Scientist: The binder covers a mostly helical surface of the co-chaperone DjlA N-terminal domain-containing protein from Candidatus Marinimicrobia. It is a 66-residue minibinder, and these are the sequences.

Target: MLIKYERAEDAFLAVAWAIVVADRVGSALERNFMHADVKSIALFNDYTEEEYSNMVGAMYMKANQTFLDESGVLIDERVLEMIAAVNDCLNSEDCLEVYRMAVGIACVDELCKEEIELLALLQSGLNIGETDAIEAHKEFKYMI

Starting binder: EVLEELREALSDREWERFMFVARRFLRAGNIPRLYDLFAAVAEAKGIDPSELEDEFEEFVRELRRQ

Co-folded model of the target and the binder:
């Protein structure tokens, strides 16, 4: 089955969801940071809170059915298909922006092995160059 | 002082993310989303909800100075 995203919003939400799920033990605070980061992106500026909540709910339903096994664990092959679908949906600028978002979401706490692996898969599948990847990670170390 | 209290409550990584997003909301004029973020962090760190609005107003003033 081909995975396809109709809108950039769906691709961004799918990546955000995957990062949070990869941690396996998301906190309420981590989820709140994830939603805040997503809503801070211009693409999401004009949605009401109800509209945003509905988009997230619809995406969660679809993602849980597609990418999780019966135990709630990400299926590796499906993750690769998800990343390919994101790459097909987004232009190169948005691929960089969604990667930057993913780094920010993942770095809110200590990176686990699963998040490190997912960021590497995103970098490769979205064609993010090493310089751009380094700059994305630095963005969160030089905030003053 | 509000910024100092929040800084002490958050890890370095949490702080960097919090400030990055907070500044984006402020620049866009999205005060309701900025408040939601502030309130979520404040509640997670045990700040008294009866003082949230006054603390938020001071937080916004300090954020604008930066």

How do they meet?

Colleague: The binder's second and third helices lie along the target's stretch from L29 to E49. The second also reaches target residues around V108 and F140. Every structure and effect here is a model's prediction, plausible but untested by experiment. Each candidate is compared with the template, the best design up to that point.

Scientist: Is the binder swap F20M predicted to be an improvement or a regression?

Colleague: A regression. Binder F20, in the second helix, rests against target E139 and F140. With methionine, the model cannot place the binder reliably. A flexible chain may be a poor substitute for a flat ring here.

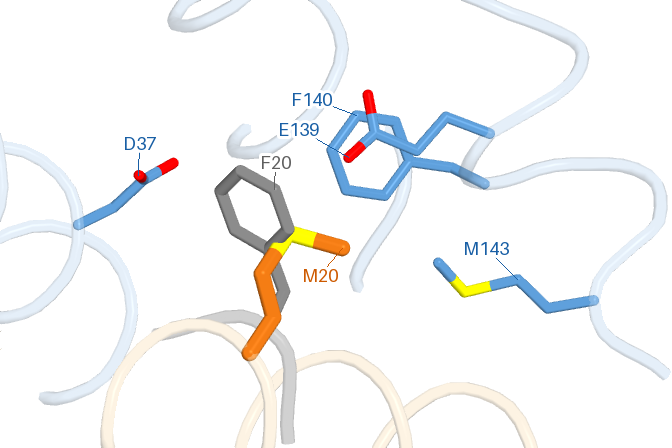
Close-up of F20M near target E139, F140 and M143, with the old side chain gray, the new one orange and target residues blue. Dashes in these pictures mark polar contacts in a single prediction; the text follows the consensus of the predictions, so the two can differ.

Scientist: Is E14Q likely to strengthen binding?

Colleague: Yes, likely. Binder E14, in the second helix, lies against target F33. Glutamine keeps that contact and adds a hydrogen bond to target D109. Trading a negative charge for an amide that can donate hydrogen bonds probably suits this acidic neighbour. This candidate becomes the template.

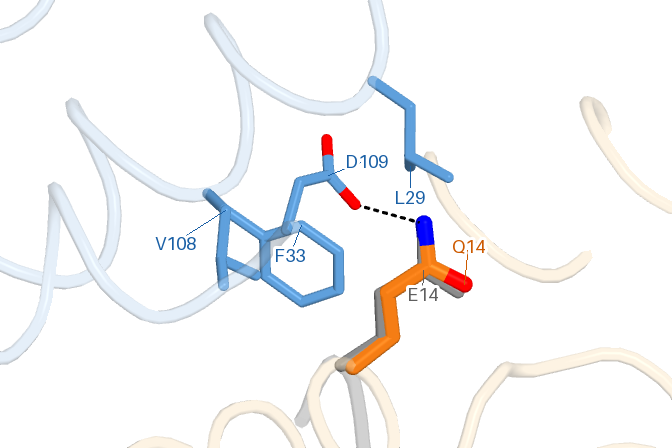
Close-up of E14Q with target F33, V108 and D109.

Scientist: How does E16Q rate in the predictions: helps, hurts or neutral?

Colleague: Neutral. Binder E16, on the same helix, only grazes target F140, K141 and M143, while glutamine settles against K141. Removing the charge at the same side-chain length seems to matter little, and the template keeps E16.

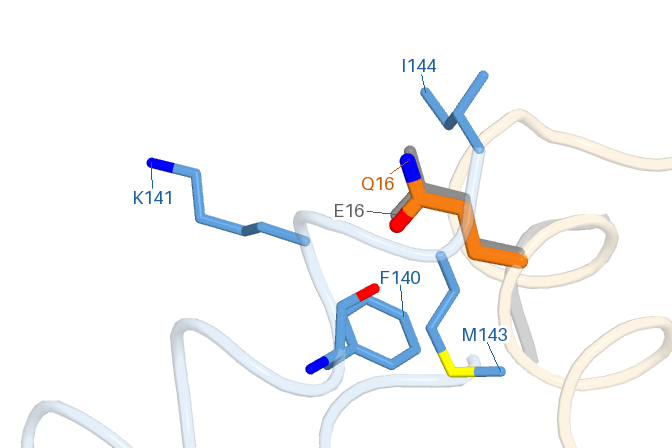
Close-up of E16Q with target F140, K141 and M143.

Scientist: Does F20L favour or disfavour predicted binding?

Colleague: Disfavours it. In this template, binder F20 leans on target M143, whereas leucine meets target F140. Leucine is hydrophobic too, but like methionine it has no ring, which suggests that the position wants a broad aromatic face. F20 stays.

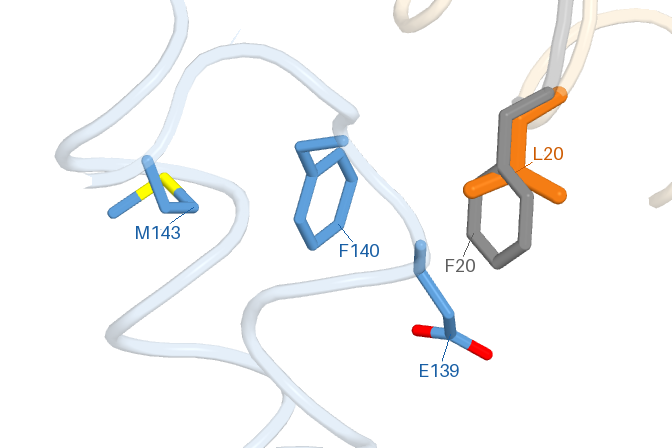
Close-up of F20L with target E139, F140 and M143.

Scientist: Would F18K be expected to hurt the binder's grip?

Colleague: Yes, it would weaken it greatly. Binder F18, in the second helix, sets its ring against target F33, and the lysine candidate has no dependable docked arrangement. Putting a charge in place of that aromatic pairing is probably costly.

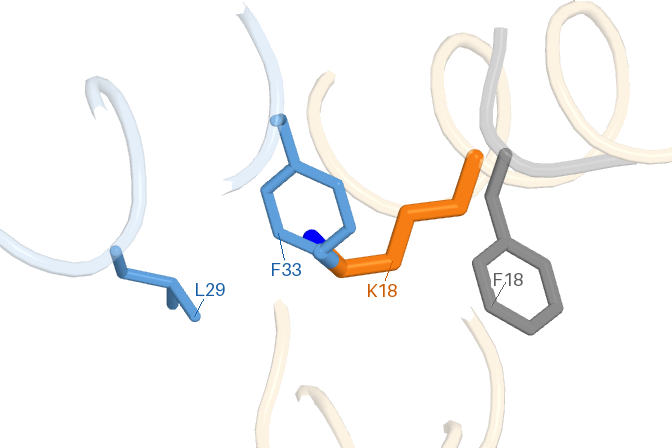
Close-up of F18K with target L29 and F33.

Scientist: Does R17I give better predicted affinity than the template has?

Colleague: Yes, better. Binder R17, in the second helix, forms a salt bridge with target D37 and lies against target G104, V108 and F140. Isoleucine gives up the salt bridge and the V108 contact, but still touches D37, G104 and F140 and adds target F33. Binder E16 also comes to rest on target F140. I infer that this largely nonpolar hollow values a compact hydrophobic side chain above an ion pair. I17 goes into the template.

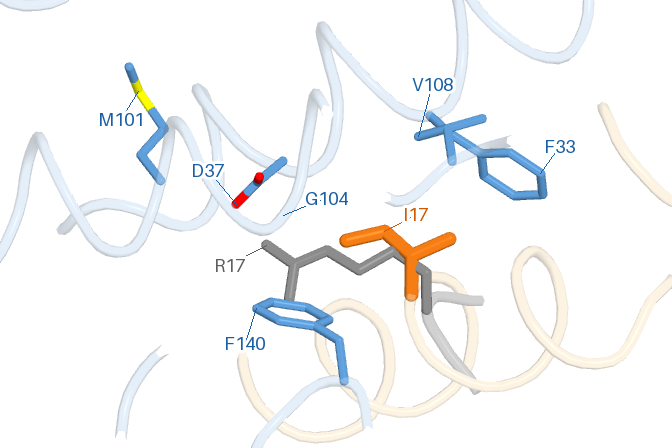
Close-up of R17I with target F33, D37, G104, V108 and F140.

Scientist: Are E16R and F20Y together an improvement or a regression in modelled binding?

Colleague: An improvement. Binder R16 touches target F140 and K141, as glutamate did. Binder Y20 keeps phenylalanine's contact with target F140 and extends to E139. Elsewhere, binder R24 gains a hydrogen bond to the backbone of target S40 and moves away from the positive charge of target R100, while binder R33 loses one to the backbone of target K39. This candidate cannot divide the credit between the swaps, and both are carried forward.

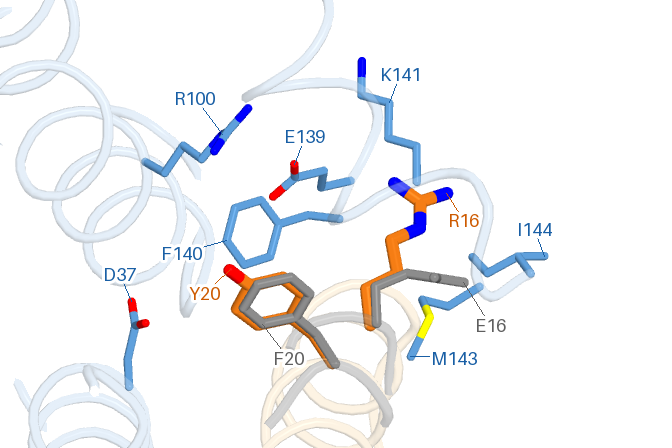
Close-up of E16R and F20Y with target E139, F140 and K141.

Scientist: Is R33L combined with A44E likely to strengthen binding?

Colleague: No, it probably weakens it a great deal. Both sit in the binder's third helix. Binder R33 lies along target K39, hydrogen-bonds to the backbone of target F44 and Y47, and forms a salt bridge with target E49. Leucine loses all that and touches target S40 instead. Binder A44 brushes target L29, while glutamate finds no lasting partner. The binder shifts, and its Q14 and R16 lose their contacts. I suspect the missing arginine, though this pair cannot establish that.

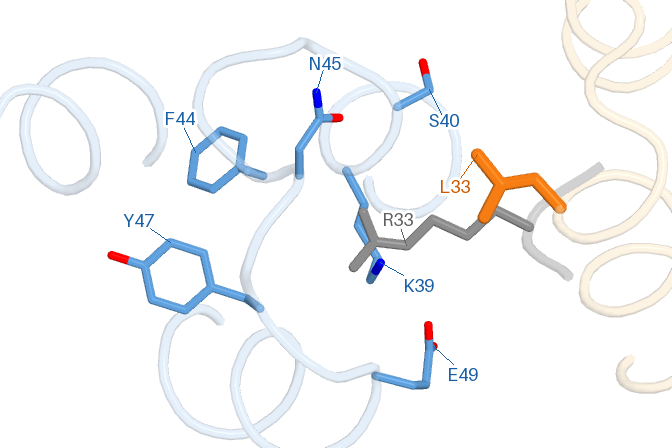
Close-up of R33L with target K39, S40, F44, Y47 and E49.

Scientist: What is the forecast for I17K: helps, hurts or neutral?

Colleague: Hurts, badly. Lysine restores the salt bridge to target D37 and hydrogen-bonds to the backbone of target G104. However, it loses target F140, which both isoleucine and arginine reach, and binder R16 comes away from target F140 and K141. The new polar bonds apparently cannot pay for the lost packing and a charge in nonpolar surroundings. I17 stays.

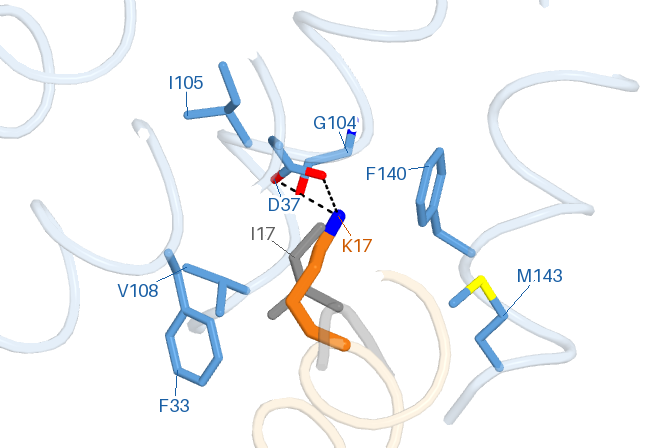
Close-up of I17K with target F33, D37, G104, V108 and F140.

Scientist: In the model, does going back with Y20F favour binding or disfavour it?

Colleague: Disfavours it. Either ring touches target E139 and F140, but with phenylalanine, binder R24 loses its hydrogen bonds to target S40. So tyrosine earns its place, at least alongside binder R16. Its hydroxyl may help indirectly, since the ring's own contacts don't explain the difference.

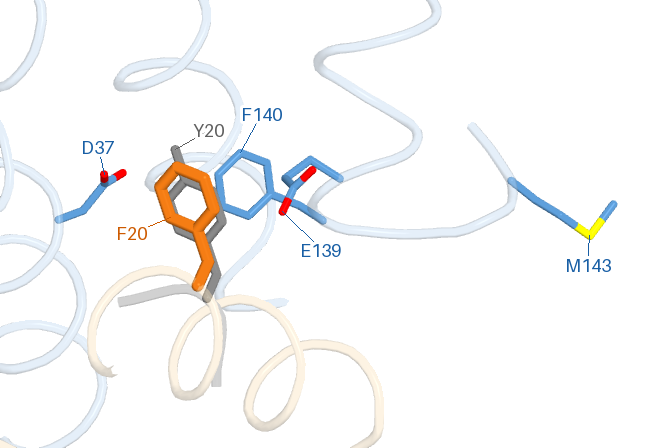
Close-up of Y20F with target D37, E139 and F140.

Scientist: Would F25L together with L37F be expected to loosen the grip?

Colleague: Yes, severely. Binder F25, in the second helix, covers target A36, K39 and S40, and leucine drops A36. Binder L37, in the third, meets target F33, and phenylalanine there touches A36 as well. New contacts appear around target C107 and V108, but binder Q14 and R16 lose their packing partners. Moving the bulk may reseat the binder, though neither swap can be singled out. The template is unchanged.

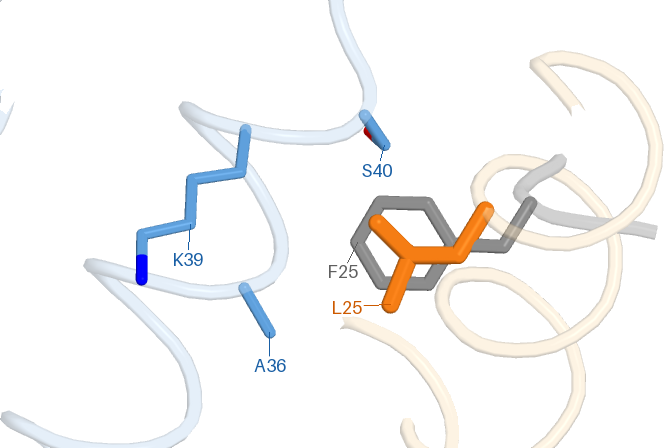
Close-up of F25L with target A36, K39 and S40.

Scientist: Do V21L and A28E together give better predicted affinity?

Colleague: No, far poorer. Both are in the second helix, where binder V21 nestles against target A36 and D37 and binder A28 has no consistent target contact. The candidate has no trustworthy bound structure. Leucine may crowd the space valine fills, but the added glutamate could also be responsible.

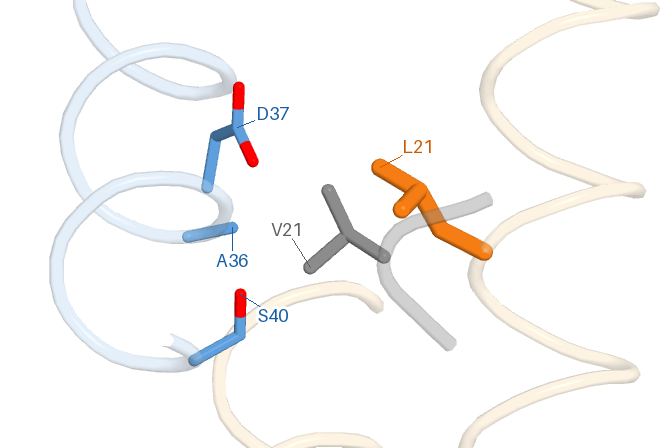
Close-up of V21L with target A36, D37 and S40.

Scientist: Is R33L on its own a predicted improvement or regression?

Colleague: A large regression. The model no longer settles on a binding position, so this swap does damage without A44E. Leucine cannot supply binder R33's hydrogen bonds to the backbone of target F44 and Y47, or its salt bridge to target E49. These seem to outweigh any repulsion from nearby target K39.

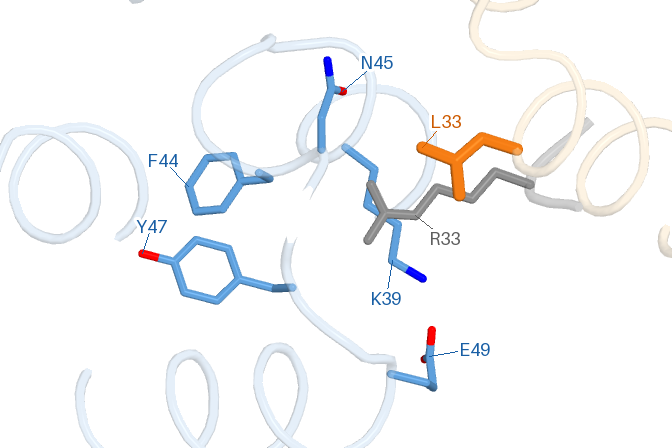
Close-up of R33L with target K39, F44, Y47 and E49.

Scientist: Is V21K with R24M likely to strengthen binding?

Colleague: No, it probably weakens it sharply, and the binder's placement becomes uncertain. Lysine puts a long, charged chain where binder V21 fits against target A36 and D37. Methionine cannot reproduce the hydrogen bonds from binder R24, a turn further along, to target S40, nor its salt bridge with target E97. Either change could account for the result.

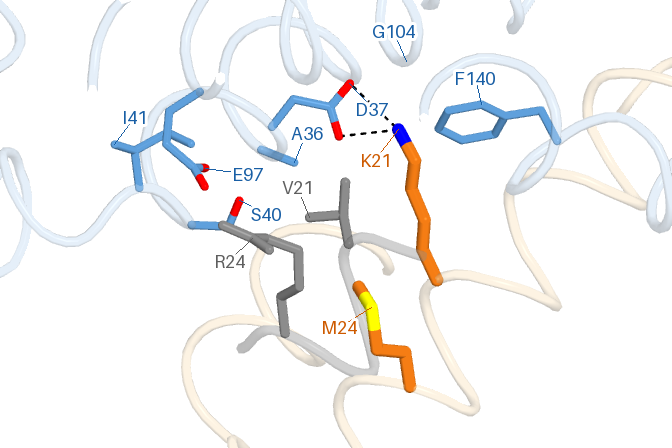
Close-up of V21K and R24M with target A36, D37, S40 and E97.

Scientist: How would the model rate R16D: helps, hurts or neutral?

Colleague: Hurts, and by a lot. Binder R16 stretches across target F140 and K141, whereas aspartate hardly reaches them. Binder I17 also loses touch with target D37. Since glutamate, glutamine and arginine can all make contact here, length looks a likelier explanation than charge alone. R16 stays.

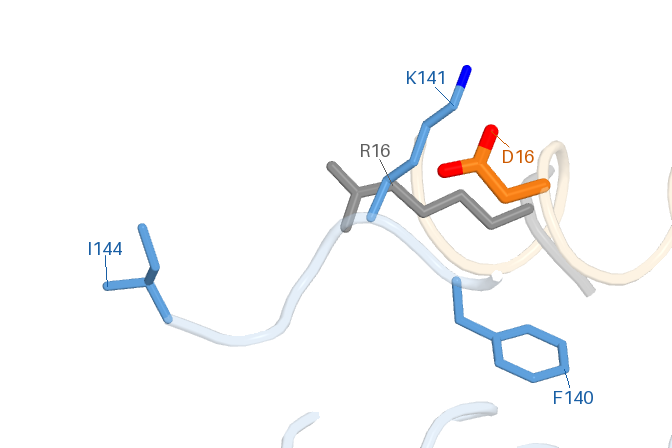
Close-up of R16D with target F140 and K141.

Scientist: Is R23K expected to favour binding or disfavour it?

Colleague: Neither, it seems. Binder position 23 is on the second helix, but neither arginine nor lysine engages the target persistently, and the charge is preserved. The template keeps R23.

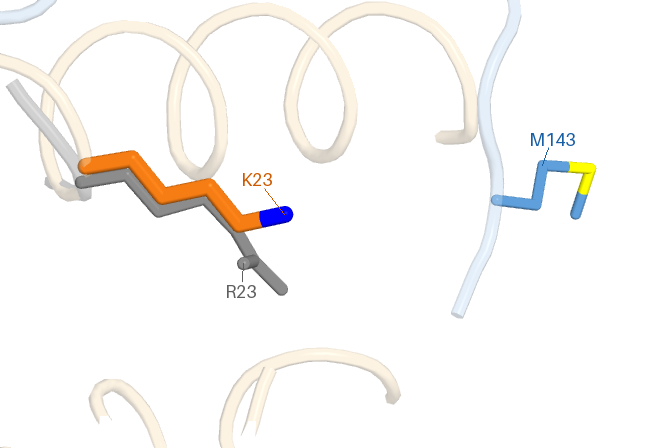
Close-up of R23K with target M143.

Scientist: Would L37I weaken the predicted grip?

Colleague: Yes, greatly. Binder L37 presses against target F33, and with isoleucine the model finds no convincing complex. The two are the same size, but isoleucine branches closer to the backbone, which may spoil the fit or unsettle the third helix. L37 stays.

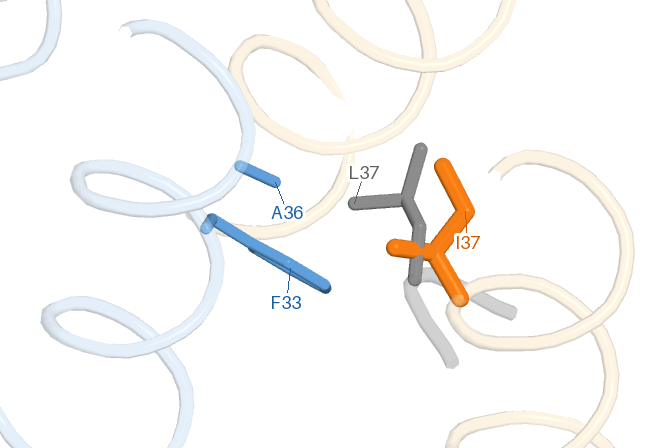
Close-up of L37I with target F33 and A36.

Scientist: Does D54E give better computed affinity than the template has?

Colleague: No, about equal. Binder D54 is in the fourth helix, away from the target, and glutamate makes no regular contact either. A slightly longer acid there seems immaterial, so the swap is not kept.

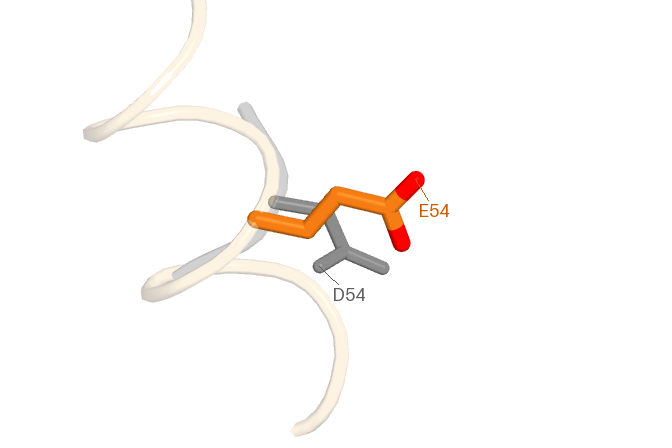
Close-up of D54E, with no target residue near enough to be drawn.

Scientist: Which design comes out best overall?

Colleague: The one carrying E14Q, E16R, R17I and F20Y. It is predicted to bind far better than the starting binder, with a confidently modelled interface.

Final binder: EVLEELREALSDRQWRIFMYVARRFLRAGNIPRLYDLFAAVAEAKGIDPSELEDEFEEFVRELRRQ

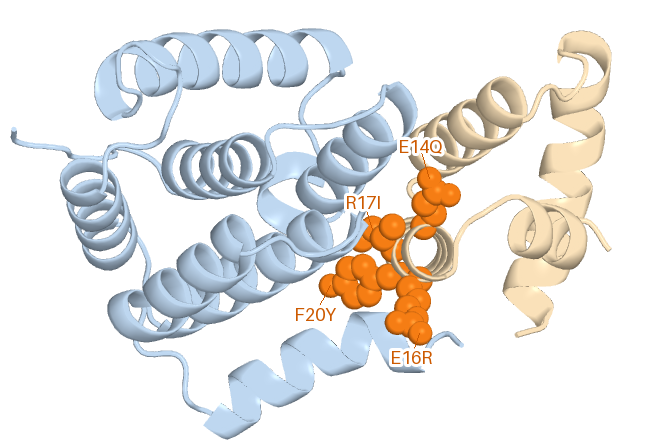
The whole final complex, with the target pale blue, the binder pale orange and side chains that differ from the start as orange spheres.

Scientist: So what does this target want from a binder?

Colleague: The predictions favour nonpolar packing around target F33, from binder I17, F18 and L37, with neutral Q14 alongside. Q14's hydrogen bond to target D109 is absent from the final model, so it may not be essential. At target F140, they favour binder I17, an aromatic ring at position 20, preferably tyrosine, and a long side chain such as arginine at 16.

They also favour keeping binder R33, which ties into target E49 and the neighbouring backbone. Binder V21, R24 and F25, along target A36 to S40, look worth preserving, though the evidence comes only from paired swaps.

On the binder, they argue against lysine at 17 or 18, aspartate at 16, methionine or leucine at 20, leucine at 33 and isoleucine at 37. Conservative swaps at 23 and 54, outside the contact surface, are expected to change little.